# An antibody Fv against the RNA-binding protein KhpA

Target, KhpA from Candidatus Chisholmbacteria: MKPLLEHLLKSIADHPDAVTVSEQQDSTGTVVLNASVHPEDMGRVIGKQGRIINAIRTLVKVKALKAGQRVLINLNEPQKSPTESSQDSPPEPPQPPTPNPDHPPKS

Starting Fv: VH: EVQLQQSGAELVKPGSSVKISCKTSGDDDDEYYFNWVKQSHGKSLEWIGNIFPFNGKTRYNQKFKGKATLTVDKSSSTAYIQLNSLTSEDSAVYYCARSLGISINGGFNFNLYWGQGTTLTVSS VL: DIVMTQSPASLSASVGDTVTITCRASEFIGYGFTWYQQKQGGSPQLLVYARYYLDDAVPSRFSGSGSGTQFSLKINRLQPEDFGTYYCQHSYKGEGAFGGGTKLEIK

Here is the predicted structure of the unmutated complex.
Amino acid sequence: MKPLLEHLLKSIADHPDAVTVSEQQDSTGTVVLNASVHPEDMGRVIGKQGRIINAIRTLVKVKALKAGQRVLINLNEPQKSPTESSQDSPPEPPQPPTPNPDHPPKS
Amino acid sequence: EVQLQQSGAELVKPGSSVKISCKTSGDDDDEYYFNWVKQSHGKSLEWIGNIFPFNGKTRYNQKFKGKATLTVDKSSSTAYIQLNSLTSEDSAVYYCARSLGISINGGFNFNLYWGQGTTLTVSS
Amino acid sequence: DIVMTQSPASLSASVGDTVTITCRASEFIGYGFTWYQQKQGGSPQLLVYARYYLDDAVPSRFSGSGSGTQFSLKINRLQPEDFGTYYCQHSYKGEGAFGGGTKLEIK
């Protein structure tokens, strides 16, 4: 499931090298796939009315069913990372902490 | 086409409770977030909270903790909000809205489908 | 809690005008930013998602912009059907605070 999701996201993204996917299992046995894409790719990955991301979910769920597993996809909120540290940053207050991509966020 | 149908208007006494329903038709997926929104007459929208039917997780605006309880019945594709200890300040239109079936920072995204609203009037 | 400060609270304009509505977040919210339109007597309707992607039915004279903590909605060549109330909302960290709204009235 992780390789399929990663392949699909990289195929759509303008910045395929920024795509990462991590996998973990929650307390119910559900596989949670945590995906990050470049901020400029988030709208493209979601698509109008969510059509693109829903199609991706459908394909990944079919693969999960073959493996006898349930799956959820979580898109991480984009943030500046060490690999994206450019000098064009705005004069903004410190960013709030973002969810760890290896763990499902809580409410 | 996905549609959200809310239960009808309610006229109730102070101190009572009410339960408003929001039924989804047009698909049977349980991976969409249901959001609840309050709008007092002529006022702004206030986010109450959401529920993710897939795992039953809820989030609440701090203002509505203790006032609102969100639940879902997956077998009927129906989300519920229960409002307790009603006062005149709870008089408003209550909307349900349904988002995409993905998590963004733990489970909220754009509200694509909206219910028609349920008017709640609390009067003595 | 993240506070969304929307301005102006009301705006009078004529058909054919260009108007801009702004929304400021008290903290960084990333791309999880949305505009809604609510006409009198109706439910809110999705207008712009992921900062600047228009919903399918939205005319191209609408455009969203902004980053970090400041966001704008621009409406070119106002039409009679554009009058109503506009709301911003964030979706950062599972929250969903709305701005106070901007009532756009015909002059």
């Amino acid at each position: 499931m992780k390789p399929l999701l990663e392949h699909l996201l990289k195929s759509i993204a303008d910045h395929p090298d920024a795509v990462t996917v991590s996998e973990q299992q929650d307390s119910t046995g559900t596989v949670v796939l945590n995906a990050s894409v470049h901020p400029e790719d988030m709208g493209r990955v979601i698509g109008k009315q969510g059509r693109i991301i829903n199609a991706i979910r459908t394909l990944v769920k079919v693969k999960a069913l073959k493996a006898g597993q349930r799956v959820l996809i979580n898109l991480n909120e984009p943030q500046k990372s060490p690999t994206e540290s450019s000098q064009d940053s705005p004069p903004e207050p410190p960013q709030p902490p973002t969810p760890n991509p290896d763990h499902p966020p809580k409410s | 086409e996905v549609q959200l149908q809310q239960s009808g208007a309610e006229l109730v006494k102070p101190g009572s409770s009410v339960k408003i329903s929001c039924k989804t038709s047009g698909d049977d997926d349980d991976e969409y977030y249901f959001n609840w929104v309050k709008q007092s007459h002529g006022k702004s929208l206030e986010w109450i909270g959401n529920i993710f039917p897939f795992n039953g997780k809820t989030r609440y605006n701090q203002k509505f903790k203790g006032k609102a309880t969100l639940t879902v019945d997956k077998s009927s594709s129906t989300a519920y909000i229960q409002l307790n200890s009603l006062t005149s300040e709870d008089s408003a239109v209550y909307y349900c809205a349904r988002s995409l079936g993905i998590s963004i920072n733990g489970g909220f995204n754009f509200n694509l489908y909206w219910g028609q609203g349920t008017t709640l009037t609390v009067s003595s | 809690d993240i506070v969304m400060t929307q301005s102006p609270a009301s705006l009078s304009a004529s058909v054919g005008d260009t108007v801009t509505i702004t929304c400021r977040a008290s903290e960084f919210i990333g791309y999880g930013f949305t505009w809604y339109q609510q006409k009198q007597g109706g439910s809110p309707q999705l207008l712009v998602y992921a900062r600047y992607y228009l919903d399918d039915a939205v005319p191209s004279r609408f455009s969203g912009s902004g980053s970090g903590t400041q966001f704008s909605l621009k409406i070119n060549r106002l039409q009679p059907e554009d009058f109503g109330t506009y709301y911003c909302q964030h979706s950062y960290k599972g929250e969903g605070a709305f701005g106070g709204g901007t009532k756009l009235e015909i002059k």

The site combined a helical surface (Ile46, Ile53, Arg57, Lys61), a strand from Arg70 to Leu75, and loops carrying Gln49 and Glu77. Antibody residues are prefixed H: (heavy) or L: (light) and numbered sequentially along each chain; unprefixed residues are the target's. All structures and effects on binding were computed, not measured. Each variant was built on the running best, initially the starting Fv, and compared with it.

## The loop around Glu77

The first variant combined H:Asp29Glu and H:Asn105Ser. The aspartate had formed a salt bridge with Arg57, and the asparagine had hydrogen-bonded to Leu75 and Glu77. Predicted affinity held level. Those bonds disappeared, but H:Ile102 gained Ile46 and a backbone bond to Leu75, which may have compensated.

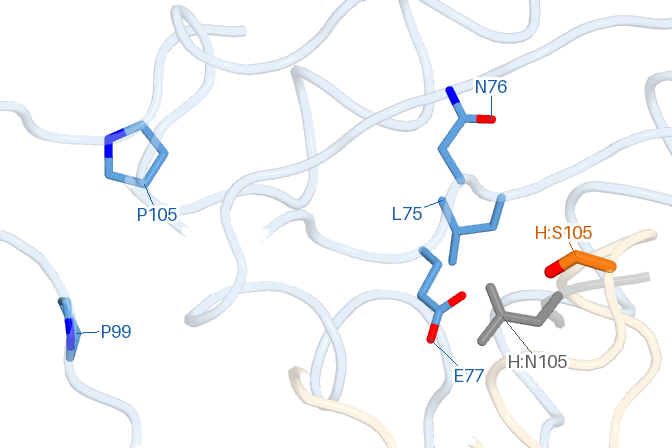
H:Asn105Ser near Leu75, Asn76 and Glu77, with the old side chain gray, the new one orange and target residues blue. Throughout, dashed lines are the polar contacts of just the one model drawn; the text counts only contacts that most of the models share.

L:Phe28Asn and L:Tyr92Phe replaced rings that had grazed Pro78 and rested against Glu77, respectively. The result was an equivalent predicted binder. The asparagine only brushed Pro93 and Pro94, and the phenylalanine left Glu77, suggesting that neither original contact mattered much.

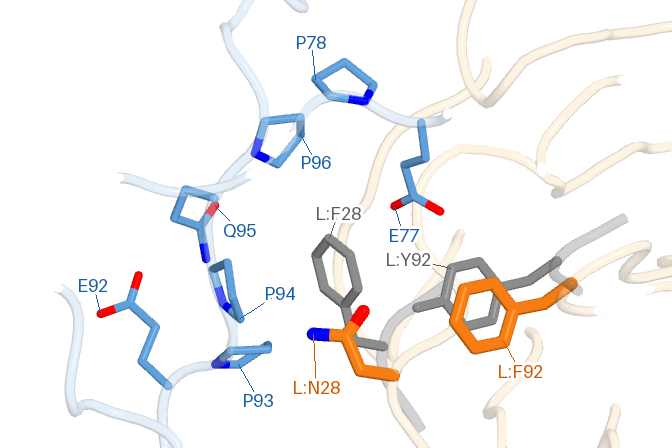
L:Phe28Asn and L:Tyr92Phe with Glu77, Pro78, Pro93 and Pro94.

L:Phe28Val came with L:Tyr31Trp, at a tyrosine that had touched Met42, Glu77 and Pro78. Predicted affinity scarcely moved. The tryptophan kept Met42 and Pro78, while a new salt bridge from L:Arg51 perhaps made up for its loss of Glu77.

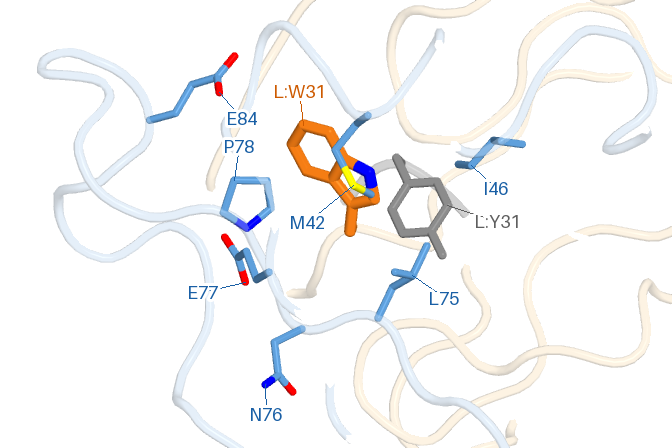
L:Tyr31Trp beside Met42, Glu77 and Pro78.

## The helix carrying Arg57 and Lys61

H:Glu31Leu removed an acid that had paired with Arg57 and Lys61, and H:Leu100Glu put a charge where leucine had lain against Gly50. Predicted affinity fell sharply. The complex could not be modelled reliably, so no new contacts could be read. Lost salt bridges or a poorly accommodated charge could each have been responsible.

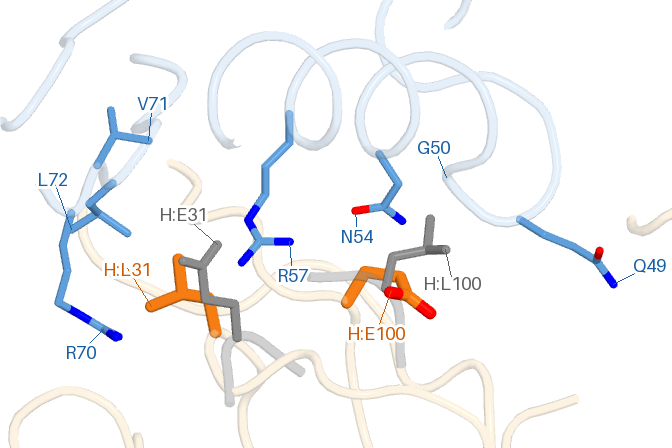
H:Glu31Leu and H:Leu100Glu with Gly50, Arg57 and Leu72.

## The strand and its adjoining loop

H:Arg59Leu, at a position without lasting target contact, accompanied H:Asn105Gly, which removed the asparagine bonded to Leu75 and Glu77. The pair was expected to make little difference. Neither new residue engaged the target, again suggesting that the asparagine's bonds were dispensable.

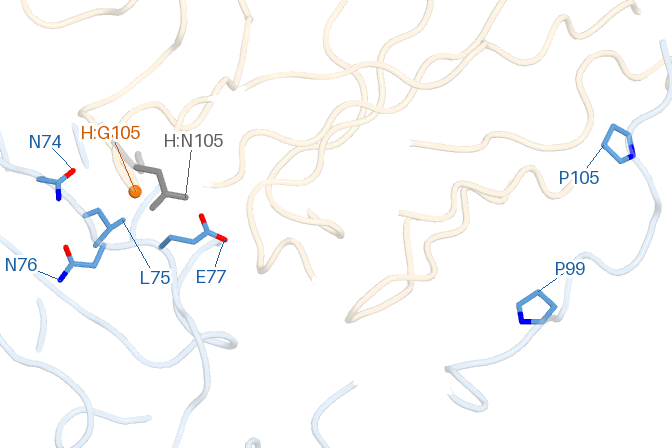
H:Asn105Gly near Asn74, Leu75 and Glu77.

H:Asn105Ala and L:Tyr31Trp changed two neighbors of Glu77 together. Predicted affinity stayed about the same. The alanine skimmed Leu75 and Asn76, while the tryptophan met Pro39 and Pro78 and kept the backbone bond to Glu77. This edge appeared to accept varied shapes.

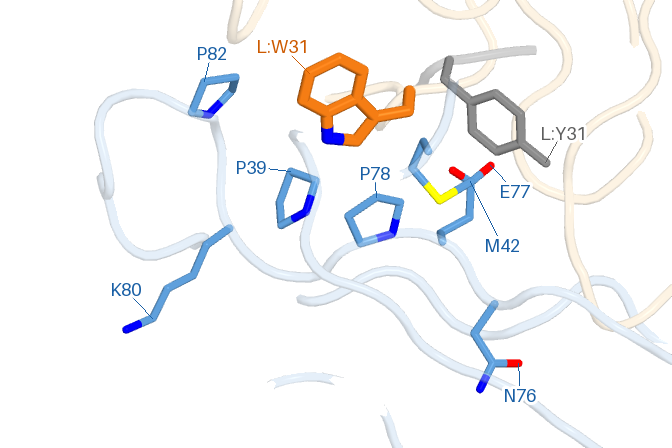
L:Tyr31Trp among Pro39, Glu77 and Pro78.

L:Phe28Trp enlarged the ring that had grazed Pro78, and L:Tyr31Asp replaced the one spanning Met42, Glu77 and Pro78. The variant was neither a better nor a poorer predicted binder. The tryptophan found no partner, and the aspartate sat beside the like-charged Glu77. Solvent may have screened that repulsion.

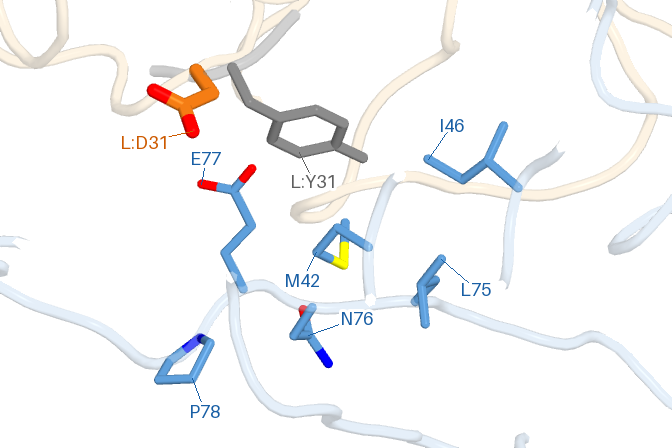
L:Tyr31Asp with Met42, Glu77 and Pro78.

Next came L:Glu27Leu, at a residue clear of the target, and L:Gly30Asp, at one just reaching Glu77. No appreciable change in affinity was predicted. Neither replacement made a persistent contact, as would suit positions on the rim.

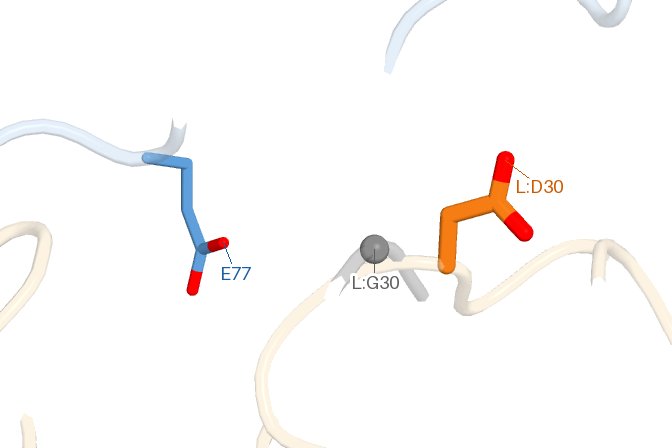
L:Gly30Asp near Glu77.

## CDR-H3 and the Ile46 surface

H:Gly101Asp and H:Ser103Val altered residues whose backbones had hydrogen-bonded to the target, the glycine to Arg57 and the serine to Ile73 and Leu75. Together they were expected to hurt. The aspartate made no salt bridge, the valine moved to Asn76 and Glu77, and the original bonds were lost. Larger side chains probably disturbed the loop's fit along the strand.

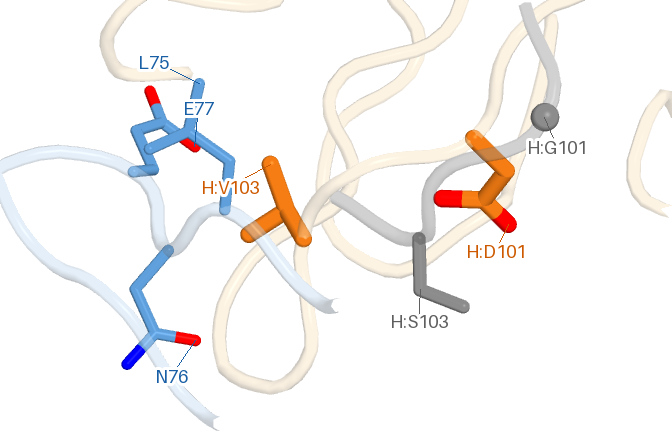
H:Ser103Val and H:Gly101Asp with Leu75, Asn76 and Glu77, the old binder laid onto the new pose.

H:Gly106Ala and L:Ala50Met enlarged two small residues, the first lightly touching Asn74 and the second not engaging the target. Predicted affinity rose, and this variant became the running best, carrying both edits forward. The alanine met Glu77, and the methionine reached Ile46, as did H:Ile102. The Fv also resettled, gaining hydrogen bonds from H:Tyr32 to Asn54 and H:Phe54 to Arg70 while losing the salt bridges of H:Asp29 and H:Asp30. Covering the hydrophobic Ile46 plausibly helped, though neither edit was tested alone.

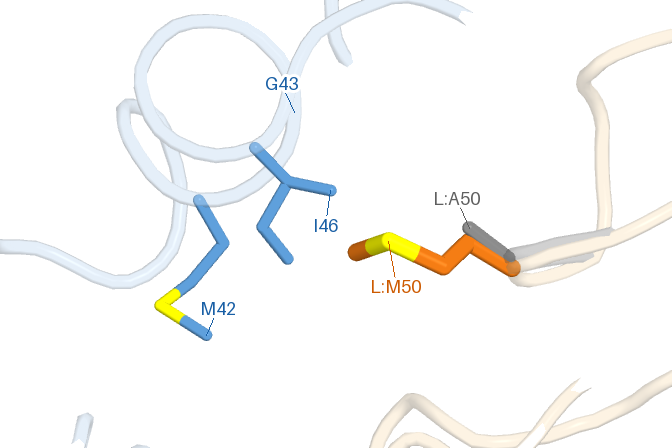
L:Ala50Met by Met42, Gly43 and Ile46, the old binder laid onto the new pose.

## Around Leu72 and the flanking loops

H:Glu31Arg reversed the charge facing Arg57 and Lys61, while H:Phe54Tyr added a hydroxyl to a ring lying on Thr30, Arg70 and Leu72. This made a poorer predicted binder. The tyrosine hydrogen-bonded to Asp26 and Thr30 but lost Arg70. The arginine sat among positive charges, so repulsion in place of attraction was a likely cause.

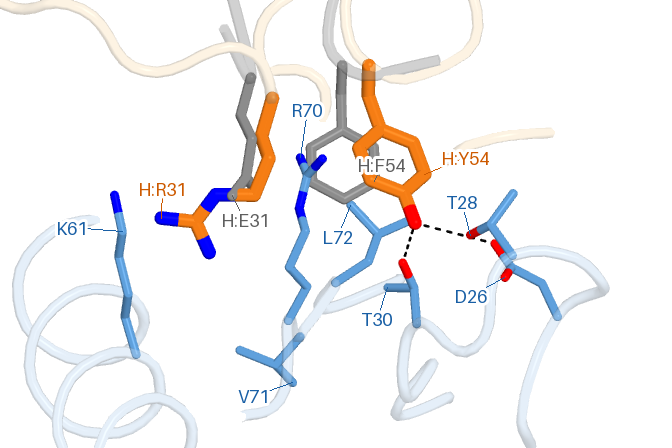
H:Glu31Arg and H:Phe54Tyr with Asp26, Thr30, Lys61 and Leu72.

H:Phe52His was paired with L:Tyr92Phe; the old rings had contacted Leu72 and Glu77, respectively. Predicted affinity dropped steeply. The histidine lost Leu72, and the phenylalanine only brushed Glu77. Because L:Tyr92Phe had been tolerated in the starting background, suspicion fell on the uncovering of Leu72.

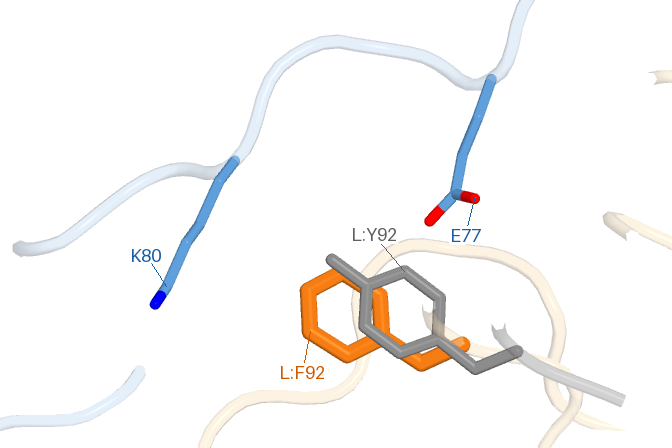
L:Tyr92Phe near Glu77 and Lys80.

H:Leu100Ile changed the branching of the side chain against Gly50, and L:Asp55Tyr removed a hydrogen-bond partner of Gln49. The combination was expected to hurt. The isoleucine lost contact, the tyrosine merely grazed Gln49, and H:Phe52 came away from Leu72 as the Fv moved. The cost may therefore have arisen away from the edited positions.

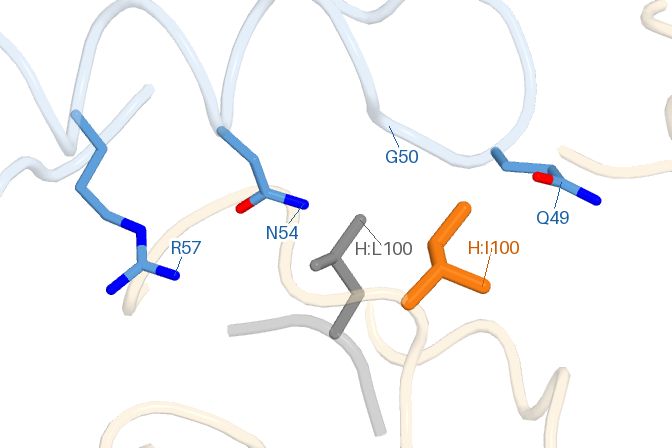
H:Leu100Ile near Gln49, Gly50 and Asn54.

H:Phe52Met replaced the ring on Leu72, alongside H:Asn105Leu at a residue that by now only skimmed Asn74. Predicted affinity fell. The leucine settled against Asn74, but both the methionine and H:Glu31 lost Leu72. Hydrophobic character alone was apparently insufficient at H:52.

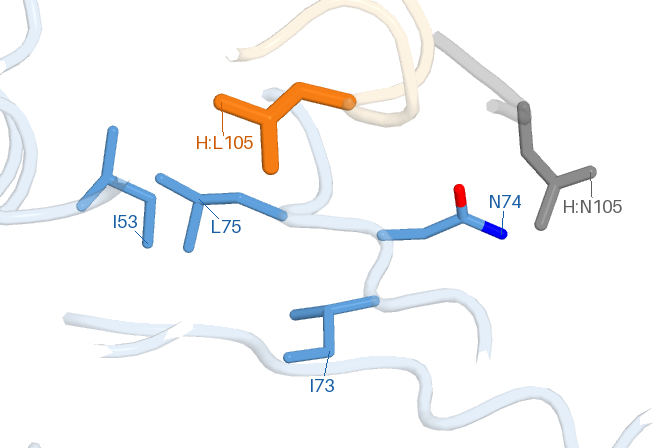
H:Asn105Leu beside Ile73, Asn74 and Leu75, the old binder laid onto the new pose.

L:Phe28Gln and L:Tyr53Gly removed rings resting on Lys80 and Gly43, respectively. Predicted affinity was essentially unchanged. The glutamine stayed just within reach of Lys80 and the glycine touched nothing. Either the rings contributed little, or a new contact between H:Phe110 and Ile46 offset their loss.

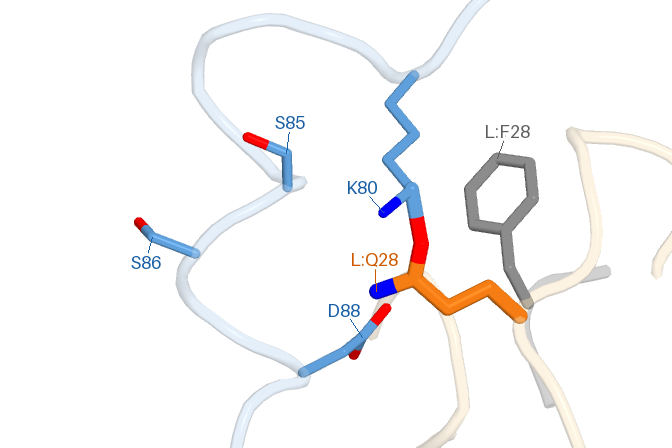
L:Phe28Gln with Lys80, Ser85 and Ser86.

H:Phe52Ile and L:Tyr31Asp replaced the ring on Leu72 and the one then lying on Pro39 and Pro78. The variant was a much poorer predicted binder. The isoleucine missed Leu72, and the aspartate kept only Pro78. L:Tyr31Asp had been tolerated earlier, albeit in another background, which again pointed toward H:52.

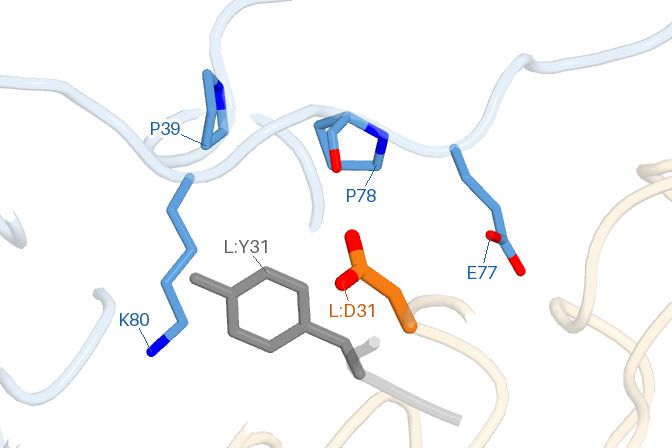
L:Tyr31Asp among Pro39, Glu77 and Pro78.

H:Glu31Phe exchanged the partner of Arg57 and Lys61 for a ring, while L:Gly30Thr enlarged a residue at the fringe of Glu77. Predicted affinity declined. The threonine made no lasting contact. The phenylalanine lay against Arg57 and Leu72 but could form no salt bridges, suggesting that packing could not substitute for charge here.

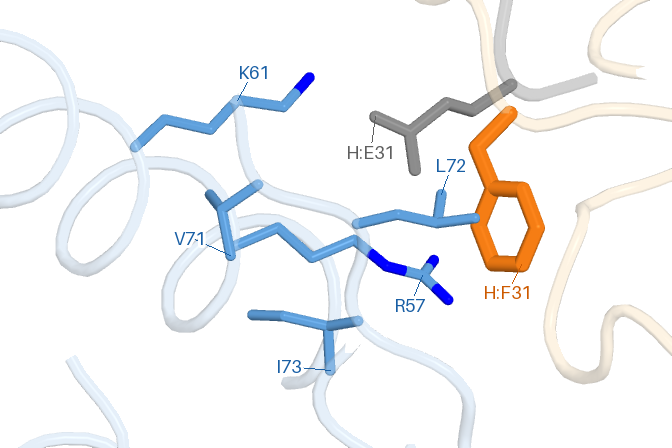
H:Glu31Phe with Arg57, Lys61 and Leu72.

H:Phe52Arg changed the residue on Leu72, and H:Ile102Phe enlarged the one touching Ile46 and Leu75. Predicted affinity rose greatly, and this variant became the running best. The arginine kept contact with Leu72, which histidine, methionine and isoleucine had not, perhaps because of its length and flat tip. The phenylalanine spanned Ile46, Ile53 and Leu75, plausibly filling that hydrophobic patch more completely. H:Ser103 regained its backbone bonds to Ile73 and Leu75, and H:Asp29 its salt bridge with Arg57. The gain could not be divided between the edits.

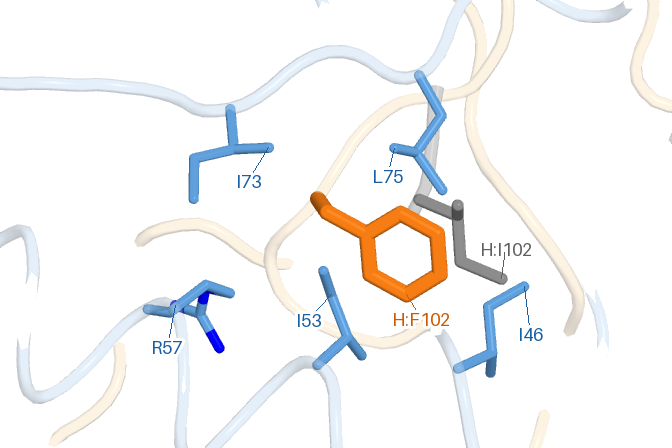
H:Ile102Phe among Ile46, Ile53 and Leu75.

## The whole interface

That variant was the best overall and a far better predicted binder than the start, with a confidently modelled interface. It carried H:Phe52Arg, H:Ile102Phe, H:Gly106Ala and L:Ala50Met.

Final Fv: VH: EVQLQQSGAELVKPGSSVKISCKTSGDDDDEYYFNWVKQSHGKSLEWIGNIRPFNGKTRYNQKFKGKATLTVDKSSSTAYIQLNSLTSEDSAVYYCARSLGFSINAGFNFNLYWGQGTTLTVSS VL: DIVMTQSPASLSASVGDTVTITCRASEFIGYGFTWYQQKQGGSPQLLVYMRYYLDDAVPSRFSGSGSGTQFSLKINRLQPEDFGTYYCQHSYKGEGAFGGGTKLEIK

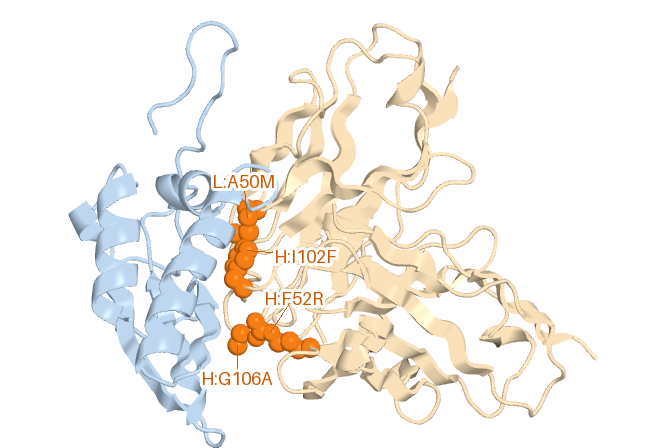
The final complex, with the target pale blue, the binder pale orange and side chains that differ from the start as orange spheres.

Because edits always came in pairs, the preferences of single positions remained inferences. The predictions favored hydrophobic cover for Ile46, Ile53 and Leu75, supplied by an aromatic ring at H:102 with methionine at L:50 also reaching Ile46. They favored an acid at H:31 facing Arg57 and Lys61, and a side chain at H:52 that stayed on Leu72, as phenylalanine and arginine did. Small residues at H:101 and H:103 appeared to let the CDR-H3 backbone bond to Arg57 and the target's strand. Positions L:27, L:28, L:30 and L:53 tolerated change, as did H:105 when given small side chains.

The predictions argued against neutralizing or reversing the charge at H:31, placing histidine, methionine or isoleucine at H:52, and enlarging H:101 and H:103 together. Glutamate and isoleucine at H:100 also appeared only in poorer predicted binders.